# Side-chain swaps in a nanobody against a DRTGG domain protein

The target is a DRTGG domain-containing protein from Eubacteriales: MTIKEMMETLGLRLAAGPEGMLDREITGVYCCDLISHAMAKLDSGNVWITVHTNLNVVAVASLTDAACVVVPENIEIEEQSINRANEKQVLMLSSDKTAAELSFEMISRIRKAE

The starting nanobody, numbered sequentially along its chain: QVQLQESGGGLVQAGGSLRLSCAASGNTSGILFRGWYRQAPGKEREFVAGIIDLEDPIYADSVKGRFTISRDNAKNTVYLQMNSLKPEDTAVYYCAVLERRKGGSRDREYYWGQGTQVTVSS

A model of the two together, with the target as the first chain:
């Protein structure tokens, strides 16, 4: 399942990053708001679901080679993070759904496609 | 395989400054992140600041604008300049590195220094 397919299925909105990266395959989902855990546990190609919207999120997503970051509940993403994500080619998506709902929907779809 | 040596802690009055140092030795080619965490009594260890790769500094919201992390590549040392210190900054400060495990694994592991006490009096 690609990021583009997931966006279309769940109605996620592109907030930052190049549209050319939307064809990337998703390898898993990680939902956590602790920077130390995200740095240690994210695998390449994971979707990272987090309520954090600052520059740290962009740096960690780049470090771990995350497929994208998904911000739940229409939480506003800081303008400087959008700018940095564009510079670093990090995809950031926004959703009106909760982190729990996003986690369930994404994990269910990834496991059905296996 | 990486060894960490911390220095620079101490007692300072509120509004004051301290500079922490962490020198890394051994094989540093696998290091993905270098930084600082802190732990106050009765609290969990929390992220303070770090550098991802060579140039991407990241900061906890509580220290942003007051603390500055920097690196001396020649000495394999990271520094934490702590300005405008508050009593809430009182904690043991730990140097940390995140290292890629050998063998091409994507697994990552933290290594920690011994910690240095920072005490900010009101």
């Amino acid at each position: 399942m690609t990021i583009k397919e997931m966006m279309e299925t769940l109605g996620l909105r592109l907030a930052a990053g190049p549209e050319g990266m939307l064809d990337r395959e998703i390898t898993g989902v990680y939902c956590c708001d602790l920077i130390s855990h995200a740095m240690a546990k994210l695998d390449s190609g994971n979707v990272w679901i987090t309520v954090h919207t600052n520059l740290n999120v962009v740096a960690v997503a780049s470090l771990t080679d995350a497929a994208c970051v998904v911000v739940p509940e229409n939480i506003e993403i800081e303008e400087q993070s959008i700018n940095r994500a564009n510079e670093k080619q990090v995809l950031m998506l926004s959703s009106d759904k909760t982190a729990a709902e996003l986690s369930f929907e994404m994990i269910s779809r990834i496991r059905k496609a296996e | 395989q990486v060894q960490l040596q911390e220095s620079g802690g101490g007692l300072v009055q509120a509004g004051g400054s301290l500079r922490l140092s962490c020198a890394a030795s051994g094989n540093t080619s696998g290091i993905l992140f270098r930084g600082w965490y802190r732990q106050a009594p009765g609290k969990e260890r929390e992220f303070v600041a770090g550098i991802i790769d060579l140039e991407d500094p990241i900061y906890a919201d509580s220290v942003k604008g007051r603390f500055t992390i920097s690196r001396d590549n020649a000495k394999n040392t990271v520094y934490l300049q702590m300005n405008s210190l508050k009593p809430e900054d009182t904690a043991v400060y730990y140097c940390a590195v995140l290292e890629r495990r050998k063998g091409g694994s994507r697994d990552r592991e933290y290594y920690w220094g011994q910690g240095t006490q920072v005490t900010v009096s009101s």

All structures and binding outcomes here are computed, not measured.

## 1. I58M and L98F

The binder's I58, in CDR2, rests against target N56, while L98 in CDR3 meets target M39. Swapping them for methionine and phenylalanine is predicted to be damaging. No reliable pose emerges to show why, and the starting sequence remains the working design.

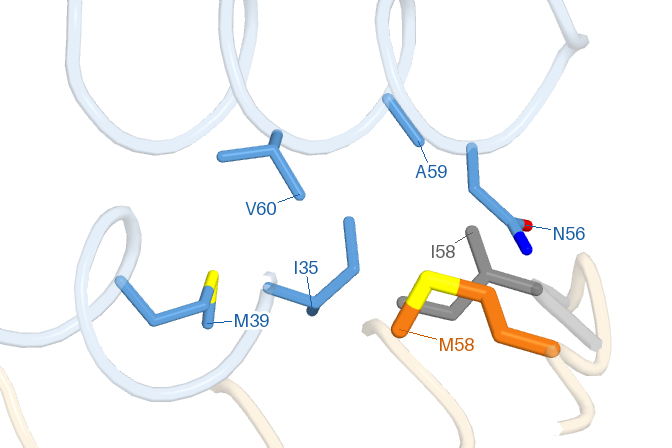
I58M near target M39, N56 and A59, with the old side chain gray, the new one orange and target residues blue. The close-ups each come from a single predicted structure, whose polar contacts are dashed; the text counts only contacts that most of the models share.

## 2. I58P and R106L

Proline replaces the isoleucine beside target N56, and leucine replaces a CDR3 arginine that touches target S44. This mutant is predicted to be damaging and cannot be placed with confidence. Proline removes a backbone hydrogen-bond donor, which may disturb CDR2.

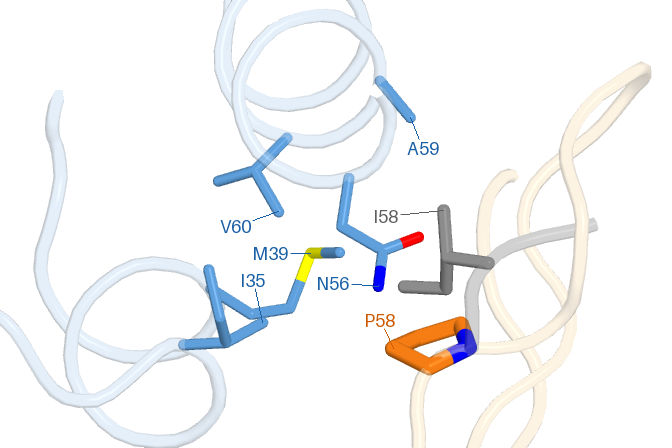
I58P beside target M39, N56 and A59.

## 3. I52V and D56P

In CDR2, I52 lies against the target's hydrophobic A59, V60 and L63, and D56 forms a salt bridge with target K88. Together the swaps are predicted to be damaging. The pose is uncertain, but proline cannot supply aspartate's charge, a plausible cost.

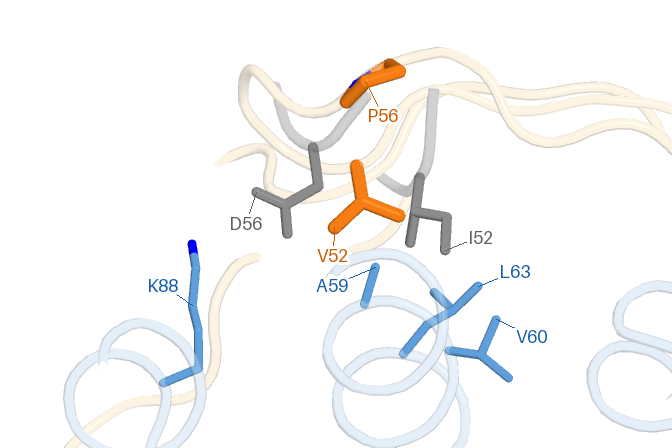
I52V and D56P with target A59, V60, L63 and K88.

## 4. L32I and I58S

L32 in CDR1 only grazes target L63, while binder I58 contacts target N56. The prediction for this pair is damaging, with no dependable pose. Serine may be too small to replace isoleucine's packing, though its effect is not isolated.

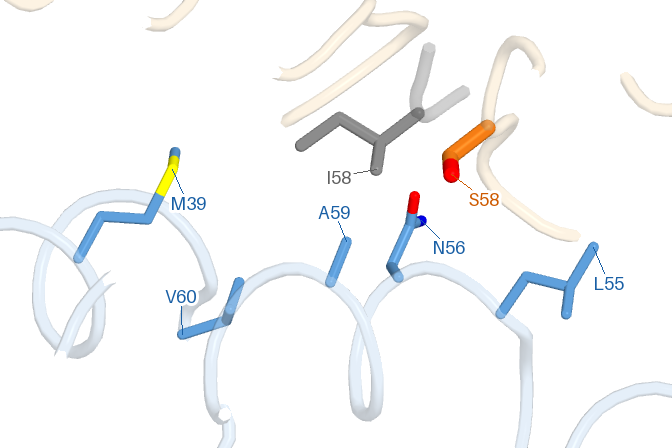
I58S near target L55, N56 and A59.

## 5. I52Y and I58T

Two CDR2 isoleucines change, one on the target's A59, V60 and L63 patch and one on its N56. Tyrosine and threonine here are predicted to be damaging. The ring might crowd the target helix, but the modelled complex is too uncertain to tell.

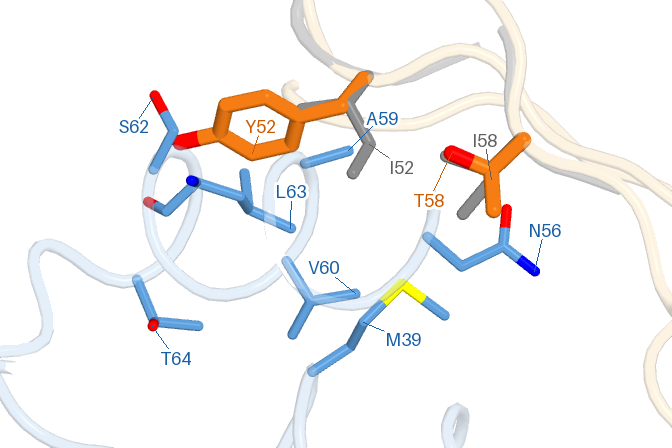
I52Y and I58T laid onto the earlier design's pose, near target N56, A59, V60 and L63.

## 6. I52L and Y110H

Leucine replaces binder I52 on that same patch, and histidine replaces Y110, a CDR3 residue lying against target S36 and A40. The combination is predicted to be damaging. No clear pose results, so lost packing from the smaller ring is only a guess.

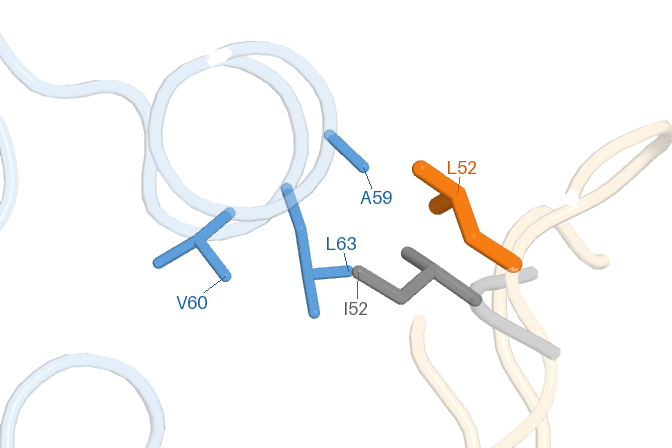
I52L facing target A59, V60 and L63.

## 7. I52T and I58L

Threonine replaces the isoleucine on target A59, V60 and L63, and leucine replaces the one on target N56. This mutant is predicted to be strongly advantageous, and both swaps enter the working design.

T52 touches only target L63, while L58 keeps target N56 and adds A59. A smaller residue at 52 and a differently branched one at 58 may let CDR2 sit better against the helix. Neither swap can take sole credit, and size may not be the whole story, since the similarly sized valine appeared in a losing pair.

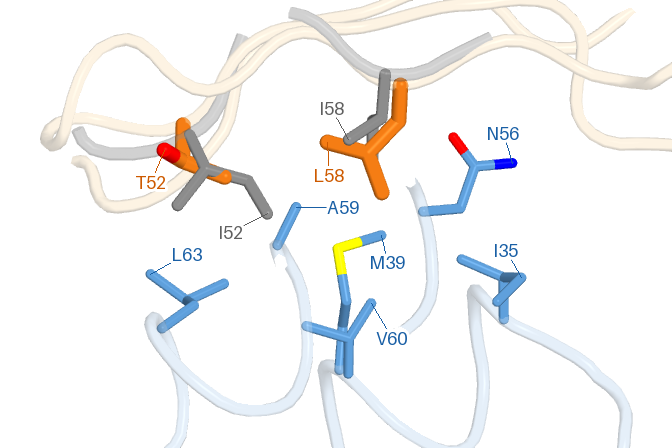
I52T and I58L with target N56, A59, V60 and L63.

## 8. D53R and Y110F

D53 in CDR2 just brushes target L63. Binder Y110 leans on target S36 and hydrogen-bonds to its backbone. Reversing the first residue's charge and removing the second's hydroxyl is predicted to be advantageous, so both swaps are kept.

R53 remains peripheral, F110 still meets target S36, and the binder's framework Y37 gains a hydrogen bond to that serine. Losing one hydroxyl may make room for another, although the charge change could also contribute.

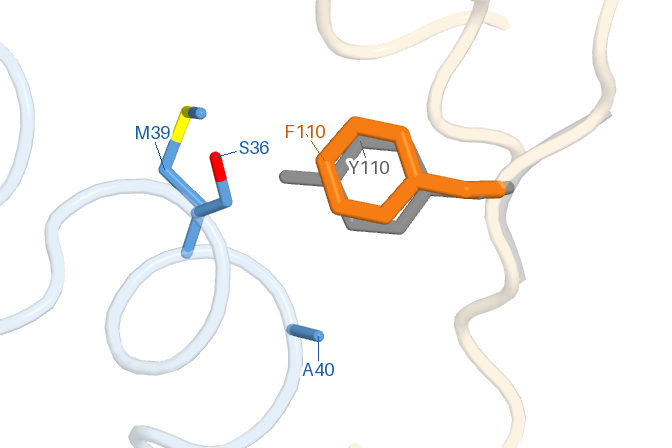
Y110F beside target S36, M39 and A40.

## 9. L32M and R108V

Binder L32 hardly reaches target L63, whereas R108 in CDR3 touches target A40 and hydrogen-bonds to the backbone of target M39 and L42. These swaps are predicted to be damaging and are dropped. M32 now presses on L63 and V108 retains A40, but valine's side chain cannot donate hydrogen bonds. That loss probably outweighs the added packing.

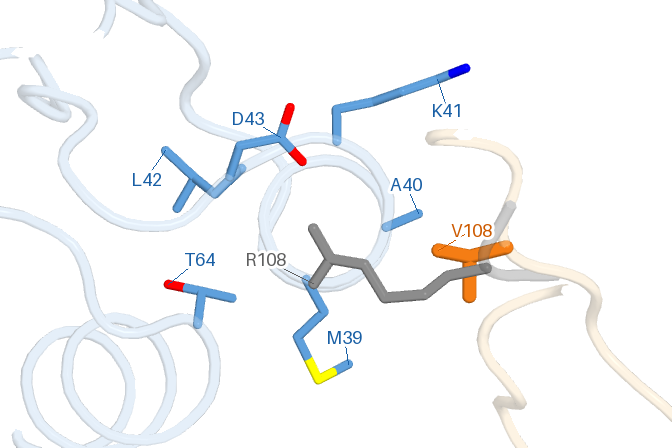
R108V near target M39, A40 and L42.

## 10. T52L and L54N

In CDR2, T52 contacts target L63 and L54 contacts target S62. Changing both is predicted to be strongly damaging.

L52 reaches target A59 as well as L63, but binder N54 has no steady partner. Binder D56 loses target A59 and K88, with binder E55 taking over the salt bridge. The binder's Y37 also loses its hydrogen bond, while its F110 gains target M39 and A40. The swaps seem to shift the interface into a poorer fit despite the new contacts.

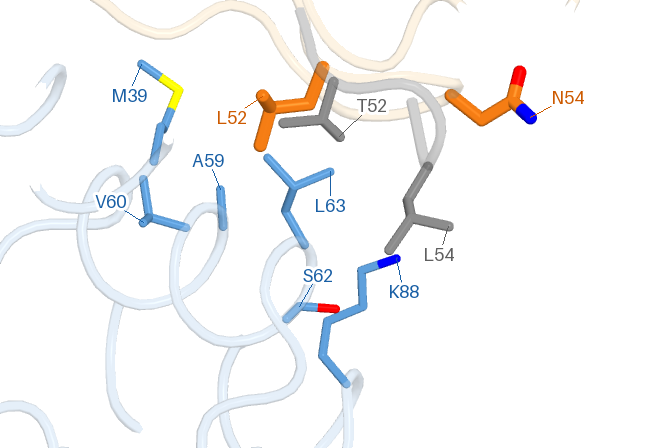
T52L and L54N with target A59, S62, L63 and K88.

## 11. L98K and F110Y

Binder L98 covers target M39 and A40, and F110, which reverts to tyrosine, sits on target S36. The predicted effect is strongly damaging. The nanobody adopts a different pose, with K98 against target S44 and Y110 hydrogen-bonded to target D43. Putting a charge on a hydrophobic patch is the likelier cause, since Y110 fitted the earlier pose.

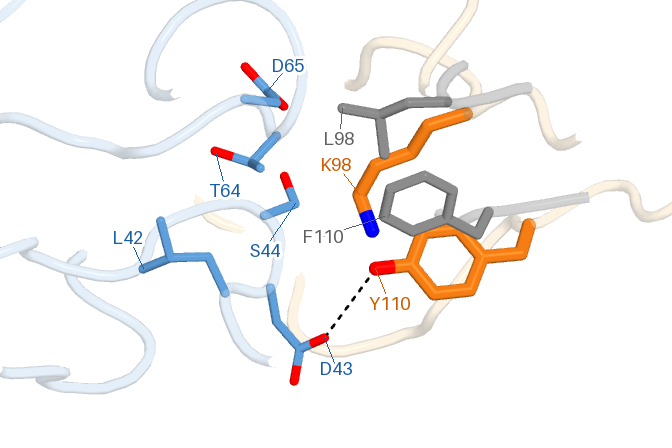
L98K and F110Y near target D43 and S44, with the old binder laid onto the new pose.

## 12. L58Y and R106K

In the working design, L58 nestles against target N56 and A59, and R106 forms a salt bridge with target D43. This mutant is predicted to be strongly damaging and has no trustworthy pose. Lysine preserves the charge, so tyrosine's bulk is a suspect, though lysine's shorter reach could matter too.

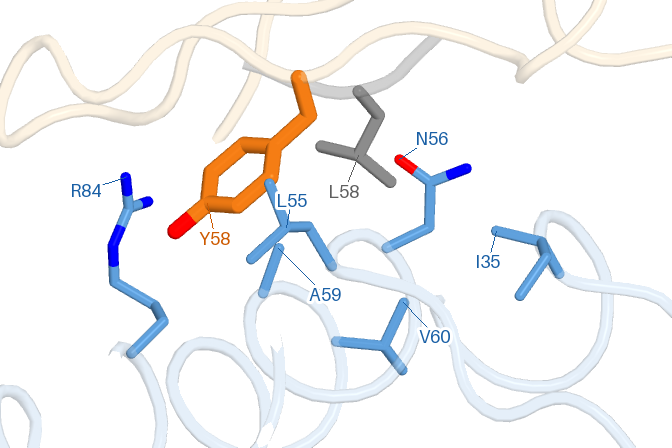
L58Y among target L55, N56, A59 and R84.

## 13. F33I and L54I

Isoleucine replaces both F33, the CDR1 ring on target M39, and L54, the CDR2 contact with target S62. The pair is predicted to be strongly damaging. With the pose unresolved, one possibility is that the target's methionine prefers a broad aromatic face.

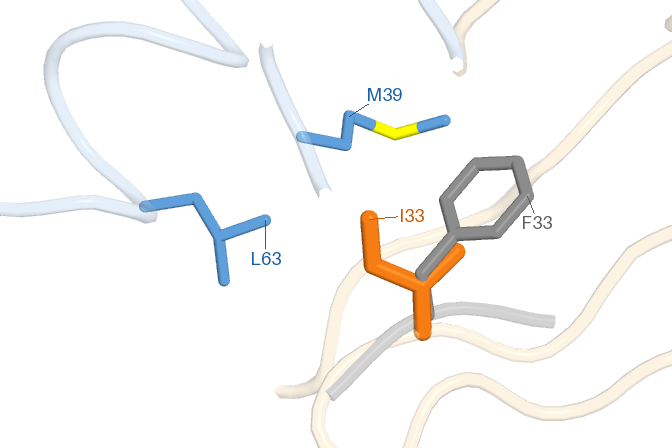
F33I near target M39 and L63.

## 14. F33Y and R108K

The binder's ring on target M39 gains a hydroxyl, and lysine replaces the arginine that bonds to the backbone of target M39 and L42. The result is predicted to be advantageous and becomes the working design.

Y33 and K108 preserve their predecessors' contacts, and binder F110 adds target A40. Keeping both a ring and a hydrogen-bond donor probably maintains the fit while allowing CDR3 to settle closer, but the contacts do not reveal which swap helps.

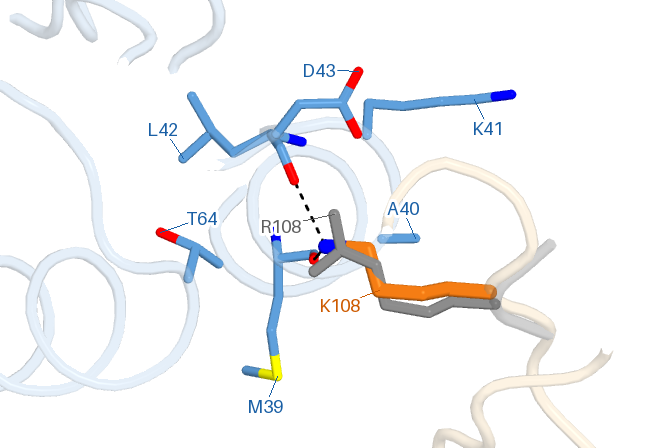
R108K with target M39, A40 and L42.

## 15. D56W and P57L

Binder D56 touches target A59 and pairs with target K88, while its CDR2 neighbour P57 skims target N56 and A59. Replacing them is predicted to be strongly damaging.

W56 spreads over target V58, A59, S62, R84 and K88, and L57 only grazes target N56. The wider contact apparently cannot make up for losing the salt bridge, proline's rigidity, or both.

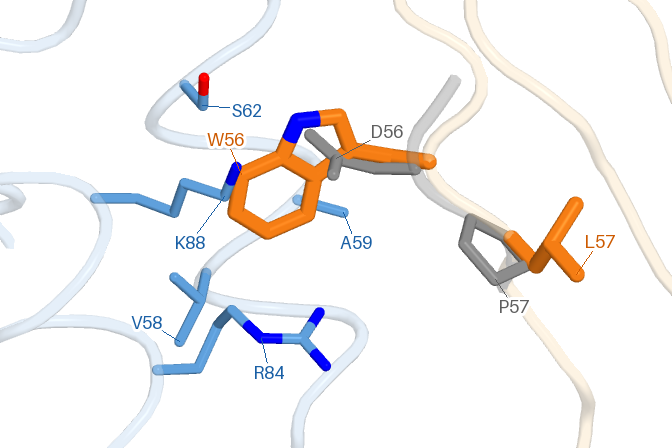
D56W and P57L near target V58, A59, S62, R84 and K88.

## 16. T52N and L54V

Asparagine replaces the binder's threonine on target L63, and valine shortens its leucine on target S62. This mutant is predicted to be strongly damaging, leaving the working design unchanged. There is no convincing pose to explain the loss.

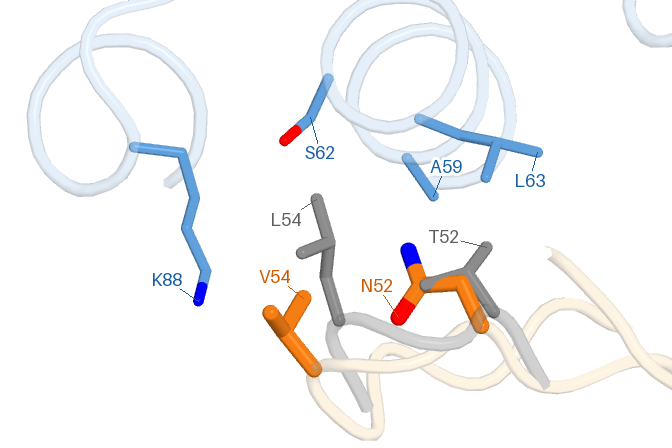
T52N and L54V with target A59, S62, L63 and K88.

## What this target wants from a binder

The best design is mutant 14, which carries F33Y, I52T, D53R, I58L, R108K and Y110F. Together these swaps are predicted to be strongly advantageous over the start, and the interface is modelled with confidence.

Its sequence: QVQLQESGGGLVQAGGSLRLSCAASGNTSGILYRGWYRQAPGKEREFVAGITRLEDPLYADSVKGRFTISRDNAKNTVYLQMNSLKPEDTAVYYCAVLERRKGGSRDKEFYWGQGTQVTVSS

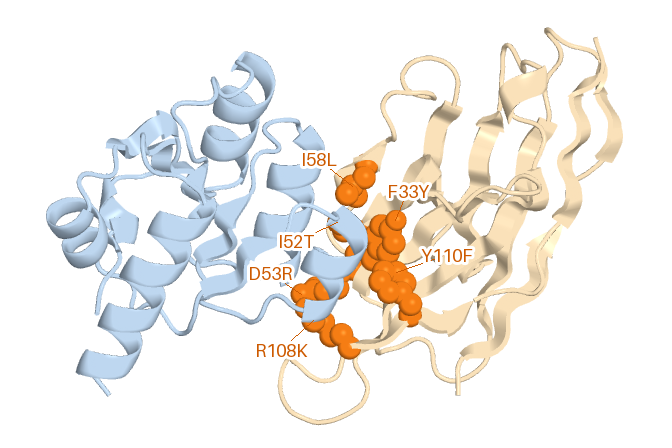
The final complex, with the target pale blue, the binder pale orange and side chains that differ from the start as orange spheres.

Along the target helix from N56 to L63, the predictions favor a CDR2 with compact threonine at 52 and leucines at 54 and 58. Binder D56 supplies a negative charge for target K88, and binder Y59 makes a backbone hydrogen bond to target N56.

Around target S36, M39 and A40, they favor aromatic rings at binder positions 33 and 110, hydrophobic leucine at 98, and a hydrogen bond from framework Y37. Binder position 108 appears to need a long donor, lysine or arginine, to reach the backbone of target M39 and L42.

The predictions argue against a charge at binder position 98, removing the acid at 56 or the donor at 108, and replacing L54. Because every swap came with a partner, these preferences are inferences. Extra packing alone is a poor guide: several mutants gained it, gave up polar contacts and were predicted to bind less well.